# Designing a minibinder against a MarR-type protein

The target was an HTH marR-type domain-containing protein.

Target sequence: MTDRRLAISAWESLFRAQHEILREISGDFGEDELTQAEYDVLLTVVRGDDNSARLRDVTANMLISQPSVSRLVDRMVARDLISKCVDPLDGRGAIVRATERGAAAFRRLATVHGRSIAERMSVLSDDELAQLQQLTAKLRGA

Starting binder: NDDSEDAVAAKVERLFDEGEEYLDQMSALLHGGLESKEDRRAFARIFKKFARAQRILMRMFMGQ

This is the structural model for those sequences.
């Protein structure tokens, strides 16, 4: 018979740990090449065909208004992280494309994220990490 | 000037703060036993807000 209080406490512990770890990793932004907002633009763009995306798709994935995205994009163009051109299929729209410099900056920050995750998880031993993987897989129905 | 970057950072911080508040509220309702219909409806509403905040934050870091 499962202890209800313990089960609820374990649930809370799991979600609070996830929330805190994600918040801690978010601190990787703004210290080096890319801000969080710049990274989010590049993330959308580098997933697209030919390292490009429509500006409206970039805006849809952002937490800020379209005028704010437009200003951010213009600043990123000035920094040679992206380029912008008129959408040939929609003259009222724009295509945003990652430059080589922008794509490289994105990849370097992605490496920093991987390192931050590994460092944060190192508070657990290898045996504890393996156990964590097993327990979370069991929760997911594996 | 990068006022848009400050706005994004503030929004992200607010999402993290709100997520923690949602967790506190959900925990309180669960420990209270969800006895009333009102409590069960409140839990469902708060969980939806929490899930939305998590999707937004995860997309910003994981590209989902």
């Amino acid at each position: 018979m499962t202890d209800r209080r313990l089960a609820i406490s374990a649930w809370e512990s799991l979600f609070r740990a996830q929330h805190e770890i994600l918040r801690e990793i978010s601190g990787d932004f703004g210290e080096d090449e890319l801000t969080q907002a710049e990274y989010d633009v590049l993330l959308t763009v580098v997933r697209g065909d030919d390292n490009s995306a429509r500006l409206r798709d970039v805006t849809a994935n952002m937490l800020i208004s379209q005028p704010s995205v437009s200003r951010l994009v213009d600043r990123m163009v000035a920094r040679d992280l992206i380029s912008k051109c008129v959408d040939p299929l929609d003259g009222r729209g724009a295509i945003v494309r990652a430059t080589e410099r922008g794509a490289a900056a994105f990849r370097r920050l992605a490496t920093v994220h991987g390192r931050s995750i590994a460092e944060r998880m190192s508070v657990l031993s290898d045996d504890e990490l393996a156990q964590l993987q097993q327990l979370t897989a069991k929760l997911r129905g594996a | 000037n990068d006022d848009s970057e400050d706005a994004v950072a503030a929004k992200v911080e607010r999402l993290f703060d709100e997520g923690e508040e949602y967790l506190d509220q959900m925990s309180a309702l669960l420990h209270g036993g969800l006895e009333s219909k009102e409590d069960r409806r409140a839990f469902a509403r708060i969980f939806k807000k929490f899930a939305r905040a998590q999707r937004i934050l995860m997309r910003m870091f994981m590209g989902q």

None of these binders was made or tested, and all structures and binding effects are predictions.

1. The first variant carried Q54M, in the binder's second helix, where Gln54 hydrogen-bonded to target Gln18 and His19. In terms of binding, it was presumably on par with the starting design, which remained the template. Methionine rested against the same residues, suggesting that those hydrogen bonds were replaceable.

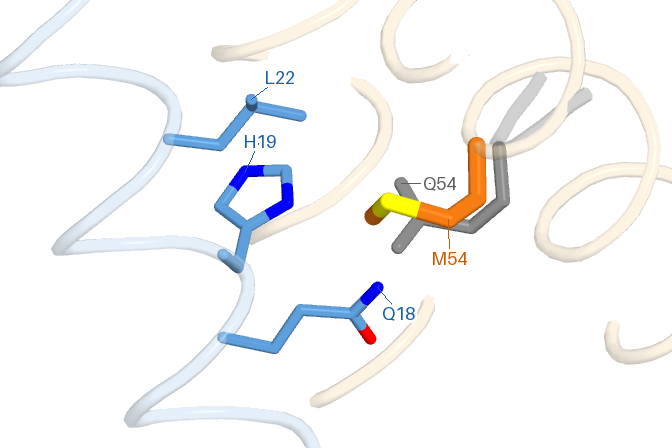
Q54M beside target Gln18, His19 and Leu22, with the old side chain gray, the new one orange and target residues blue. Throughout, dashed lines are the polar contacts of just the one model drawn; the description keeps to bonds found in a majority of the models.

2. L57M/M58H/R59N changed consecutive second-helix residues. Met58 lay against target Leu22, which Leu57 only grazed, while Arg59 brushed Leu43 and Asn61. Our model suggested that the variant hindered recognition of the target. No reliable pose emerged. Polar histidine may have suited Leu22 poorly, but the substitutions were not tested separately.

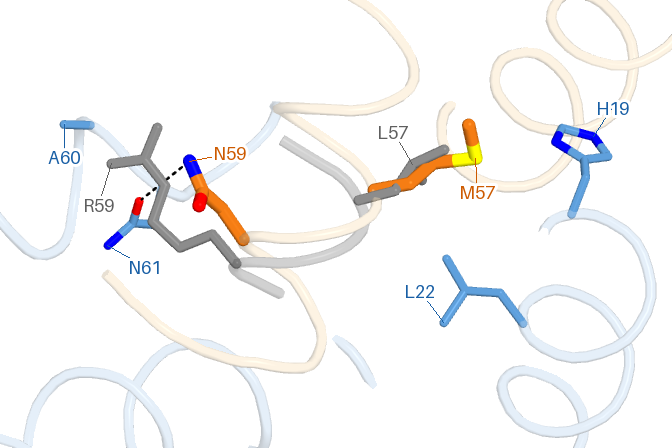
R59N and L57M with target His19, Leu22, Ala60 and Asn61.

3. Consider K11P/L15N/L57R, which replaced first-helix Lys11 and Leu15, both touching target Leu63, along with Leu57 near Leu22. It was predicted to worsen binding, and its placement was uncertain. Proline disrupts helices, and the other substitutions put polar groups near target leucines, so any of them could have been responsible.

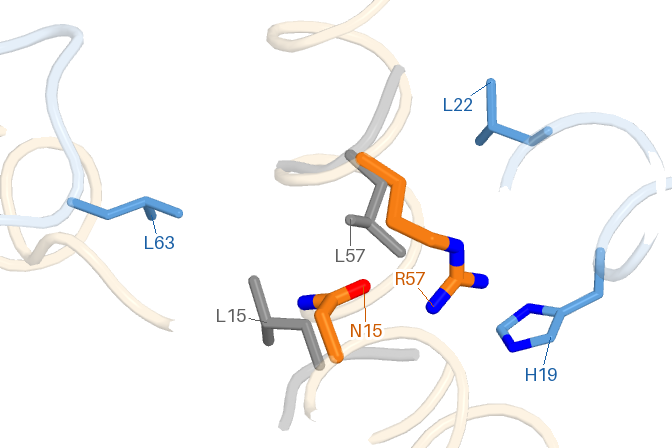
L57R and L15N, overlaid on the template's pose, with target His19, Leu22 and Leu63.

4. R41K altered a second-helix arginine that had no consistent contact with the target. Binding was presumably comparable to the template's. Lysine kept the positive charge and also stayed clear of the interface, which probably explained the indifference.

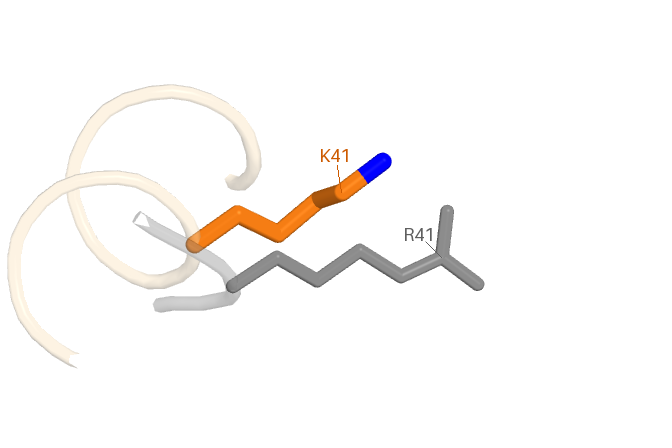
R41K, with no target residue close enough to be drawn.

5. V8L enlarged a first-helix valine that sat against target Ala37 and Ile64. Our model suggested little effect on recognition. Leucine additionally reached Gln36 and Leu63, so the site apparently had room for a larger hydrophobic group without rewarding it.

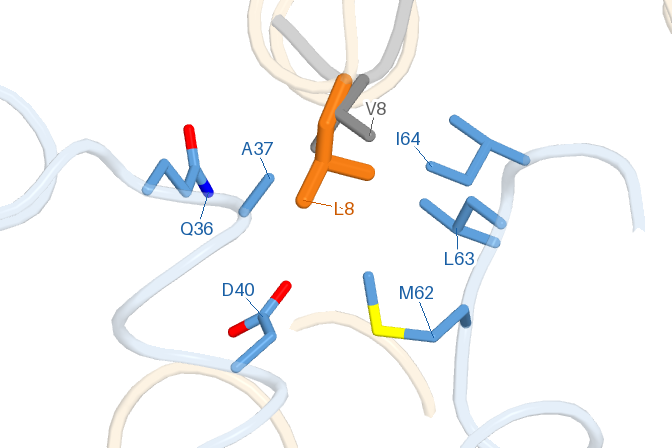
V8L among target Gln36, Ala37, Asp40, Met62, Leu63 and Ile64.

6. Next came N1E, at the binder's N-terminus, where Asn1 skimmed target Arg75. Predicted binding was about the same. Glu1 formed a backbone hydrogen bond with Arg75, and binder Phe61 picked up target Ile25 and His113. A flexible chain end may have been too mobile to contribute much.

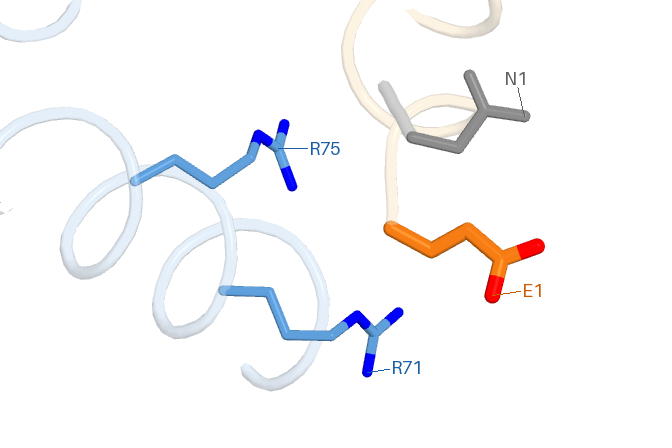
N1E near target Arg71 and Arg75, with the old binder overlaid on the new pose.

7. F16W enlarged a first-helix ring nestled among target His19, Leu22, Arg23 and Ser26, at a position that also made a backbone hydrogen bond with His19. As a binder, this variant was presumably inferior to the template. The model could not place it with confidence. Since this was the only substitution, the likeliest reading was that tryptophan's double ring did not fit.

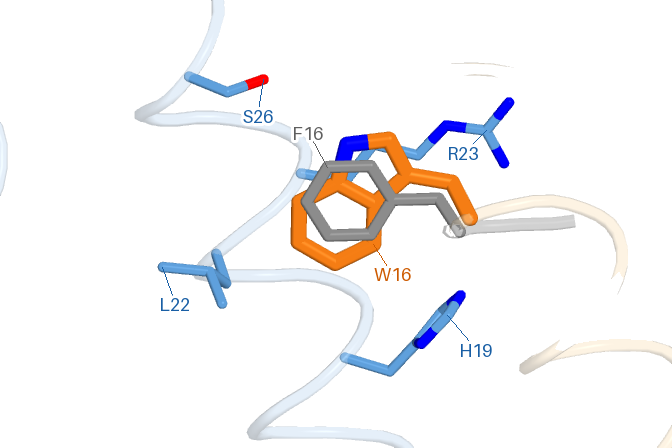
F16W with target His19, Leu22, Arg23 and Ser26.

8. A7L/L57R changed one residue in each helix: Ala7 lightly touched target Ile64, and Leu57 lightly touched Leu22. Our model suggested poorer recognition and offered no dependable pose. Arg57 had now appeared twice with this result, hinting that charge near Leu22 was unwelcome, although it was never tried alone.

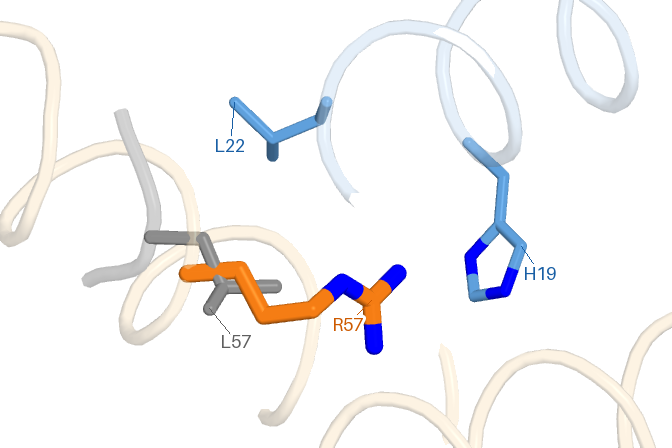
L57R near target His19 and Leu22.

9. Consider L23M/S27G/R59N. In the first helix, Leu23 lay against target Phe15, Arg16 and His19, and Ser27 hydrogen-bonded to Glu12, while second-helix Arg59 made only glancing contacts. The combination left predicted binding essentially unchanged. Met23 kept leucine's partners, and although Gly27 gave up the bond to Glu12, binder His31 formed one instead. Similar hydrophobic bulk and a replacement bond may have preserved the balance.

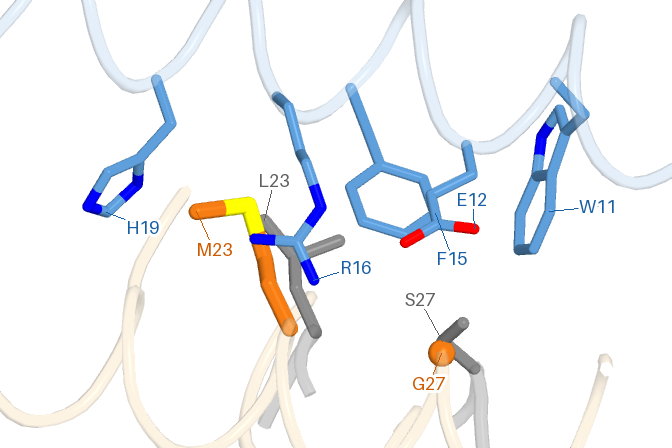
L23M and S27G with target Trp11, Glu12, Phe15, Arg16 and His19.

10. K11W/L23S/F50Y changed Lys11, beside target Leu63, together with Leu23 and second-helix Phe50, which both touched target Phe15. Binding was presumably weaker than the template's, and no convincing pose was found. Serine's small size and tyrosine's hydroxyl could have spoiled the hydrophobic cover over Phe15, though bulky Trp11 was also a suspect.

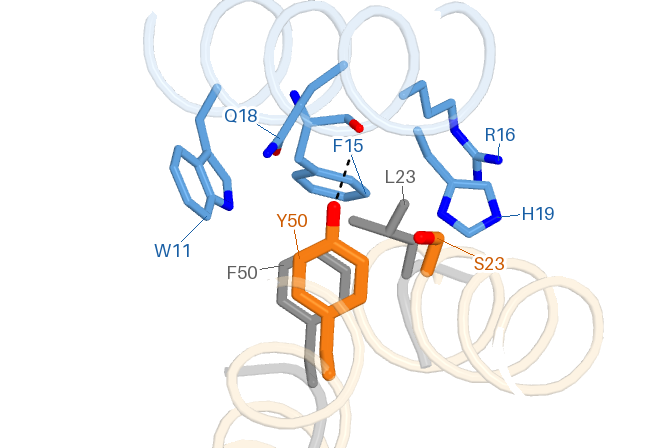
L23S and F50Y with target Trp11, Phe15, Arg16, Gln18 and His19.

11. V12Y/D24N altered the first helix, where Val12 touched target Gln36 and Asp24 formed a salt bridge with Arg16. Our model suggested enhanced recognition, and this variant became the template. Tyr12 kept Gln36, reached Leu63 and hydrogen-bonded to Asp40, while Asn24 held Arg16 through a hydrogen bond. A ring tipped with a hydroxyl plausibly suited this partly greasy, partly acidic patch, but its contribution was not isolated.

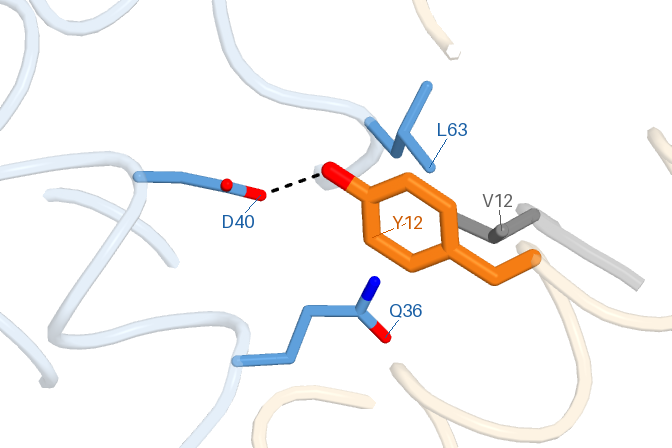
V12Y with target Gln36, Asp40 and Leu63.

12. Next was F16L/F50L/R59M. Phe16 sat against target Leu22, Arg23 and Ser26, and Phe50 against Phe15. In the new template, Arg59 formed a salt bridge with target Asp40 and contacted Leu43 and Asn61. The variant was predicted to worsen binding and had no trustworthy pose. Losing both rings and a charge pair at once may have removed too much support.

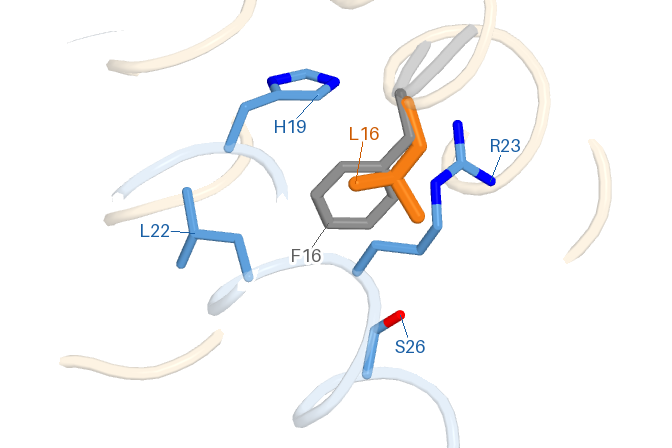
F16L with target His19, Leu22, Arg23 and Ser26.

13. M60R replaced a methionine late in the second helix, which touched target Ser26 and Phe29 and made a backbone hydrogen bond with Tyr39. In terms of binding, the variant was presumably far superior, and it became the template. Arg60 stayed against Phe29, hydrogen-bonded to Gln36 and formed a salt bridge with Asp40. Arginine probably suited the site because its long stem could preserve hydrophobic contact while its charged tip met the acid.

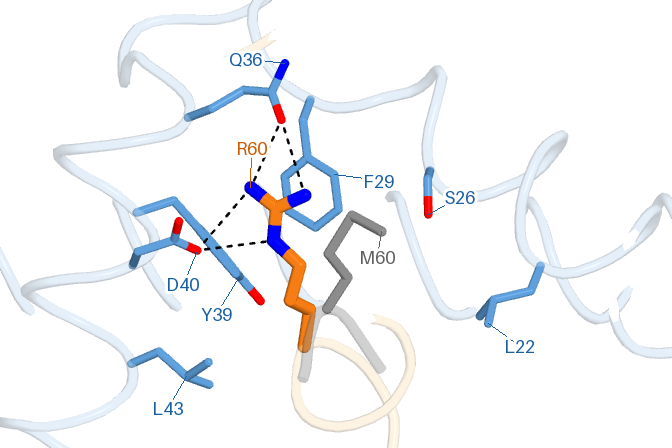
M60R with target Leu22, Ser26, Phe29, Gln36, Tyr39, Asp40 and Leu43.

14. N1D/F16I/G63F changed Asn1, which had no stable partner, Phe16, in its site between target His19 and Ser26, and Gly63, which grazed Arg47 from the binder's tail. Our model suggested no real effect on recognition, so the template stayed. Asp1 paired with target Arg71, and Phe63 reached Ala110, His113, Gly114 and Ile117, but Ile16 lost Leu22 and Ser26. Gains at the ends may have offset a poorer fit at position 16.

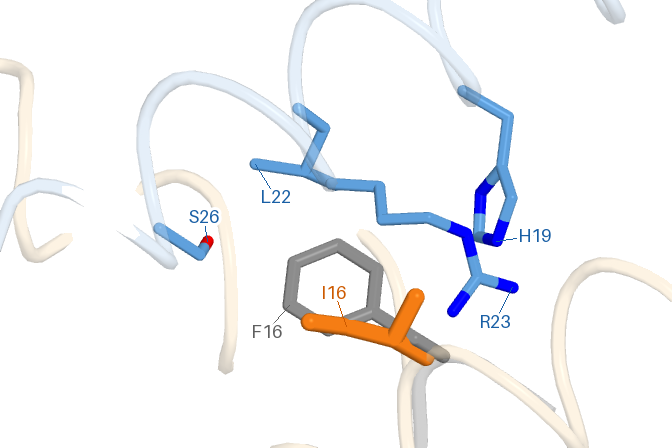
F16I with target His19, Leu22, Arg23 and Ser26.

15. Consider S4D/Q54T/G63F. First-helix Ser4 had no steady partner in this template, Gln54 bonded to target Gln18 and His19, and Gly63 lay near Arg47. The combination was predicted to improve binding and was carried forward. Asp4 formed salt bridges with target Arg71 and Arg75 and a hydrogen bond with Ser68, while Phe63 settled against Phe106 and Ala110. Thr54 made only faint contact. Complementary charge and extra hydrophobic contact probably outweighed the lost bonds, though no substitution could be credited alone.

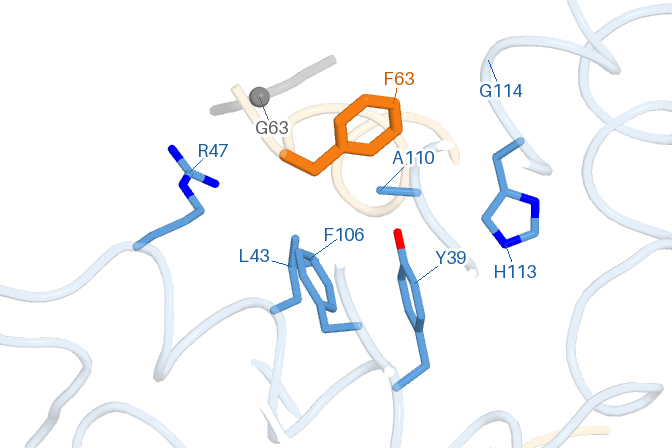
G63F with target Tyr39, Leu43, Arg47, Phe106, Ala110, His113 and Gly114.

16. Y12R/R59H replaced Tyr12, which bonded to target Asp40 and touched Leu63, and Arg59, which now hydrogen-bonded to Asn61. As a binder, the variant was presumably far inferior to the template. Arg12 merely brushed Gln36, and His59 barely reached Asn61. Arg12 formed no salt bridge with Asp40, perhaps because binder Arg60 already served that acid. The loss of both sets of contacts probably explained the drop.

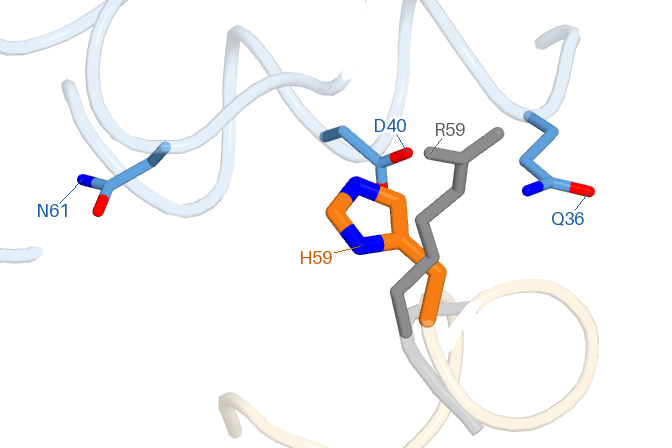
R59H with target Gln36, Asp40 and Asn61, with the old binder overlaid on the new pose.

17. D4Y/F50L/R60W replaced Asp4, paired with target Arg71 and Arg75, Phe50, resting on Phe15, and Arg60, paired with Asp40. Our model suggested severely hindered recognition. Leu50 still touched Phe15, Tyr4 contacted Leu72 and hydrogen-bonded to Arg75, and Trp60 lay against Ser26, Phe29 and Gln36. The salt bridges at positions 4 and 60 were gone, however, and aromatic bulk apparently could not replace them.

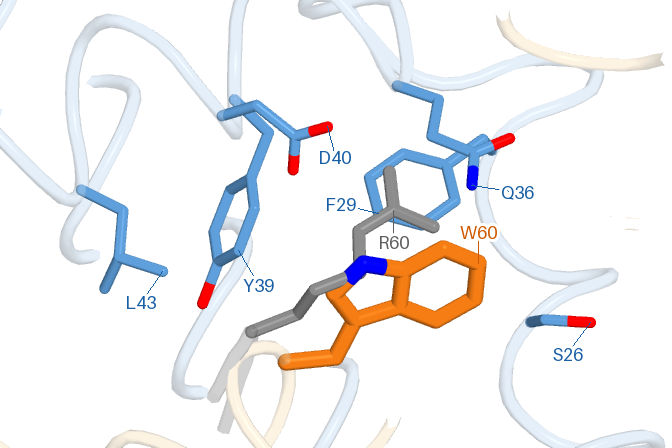
R60W with target Ser26, Phe29, Gln36, Tyr39, Asp40 and Leu43.

The best design was variant 15, carrying S4D/V12Y/D24N/Q54T/M60R/G63F. It was predicted to bind far better than the starting design, with a confidently modelled interface.

Final binder: NDDDEDAVAAKYERLFDEGEEYLNQMSALLHGGLESKEDRRAFARIFKKFARATRILMRRFMFQ

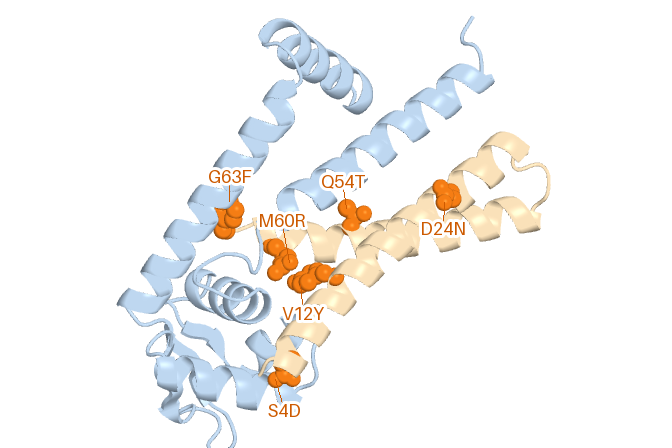
The final complex, with the target pale blue, the binder pale orange and side chains that differ from the start shown as orange spheres.

The predictions favored a binder that combined hydrophobic contact with well-placed charges. The clearest preference was arginine at binder position 60, lying against target Phe29 and pairing with Asp40. Tyrosine at 12, spanning target Asp40 and Leu63, an acid at 4, facing Arg71 and Arg75, and arginine at 59, bonding to Asn61, also looked valuable, although they were only tested in combinations. Binder Glu13 and Asp17 supplied further salt bridges to target Arg23.

For the hydrophobic contacts, the predictions favored phenylalanine at binder position 16, leucine or methionine at 23 and phenylalanine at 50 around target Phe15, and nonpolar residues at 57, 58 and 61 against Leu22. Phenylalanine at 63 may have added a foothold near target Phe106. Positions 1, 8, 41 and 54 tolerated the substitutions tried. The models argued against tryptophan at 16 and, less directly, against proline in the first helix, polar residues in the hydrophobic patches, arginine at 12, and trading the charges at 4 and 60 for aromatic rings.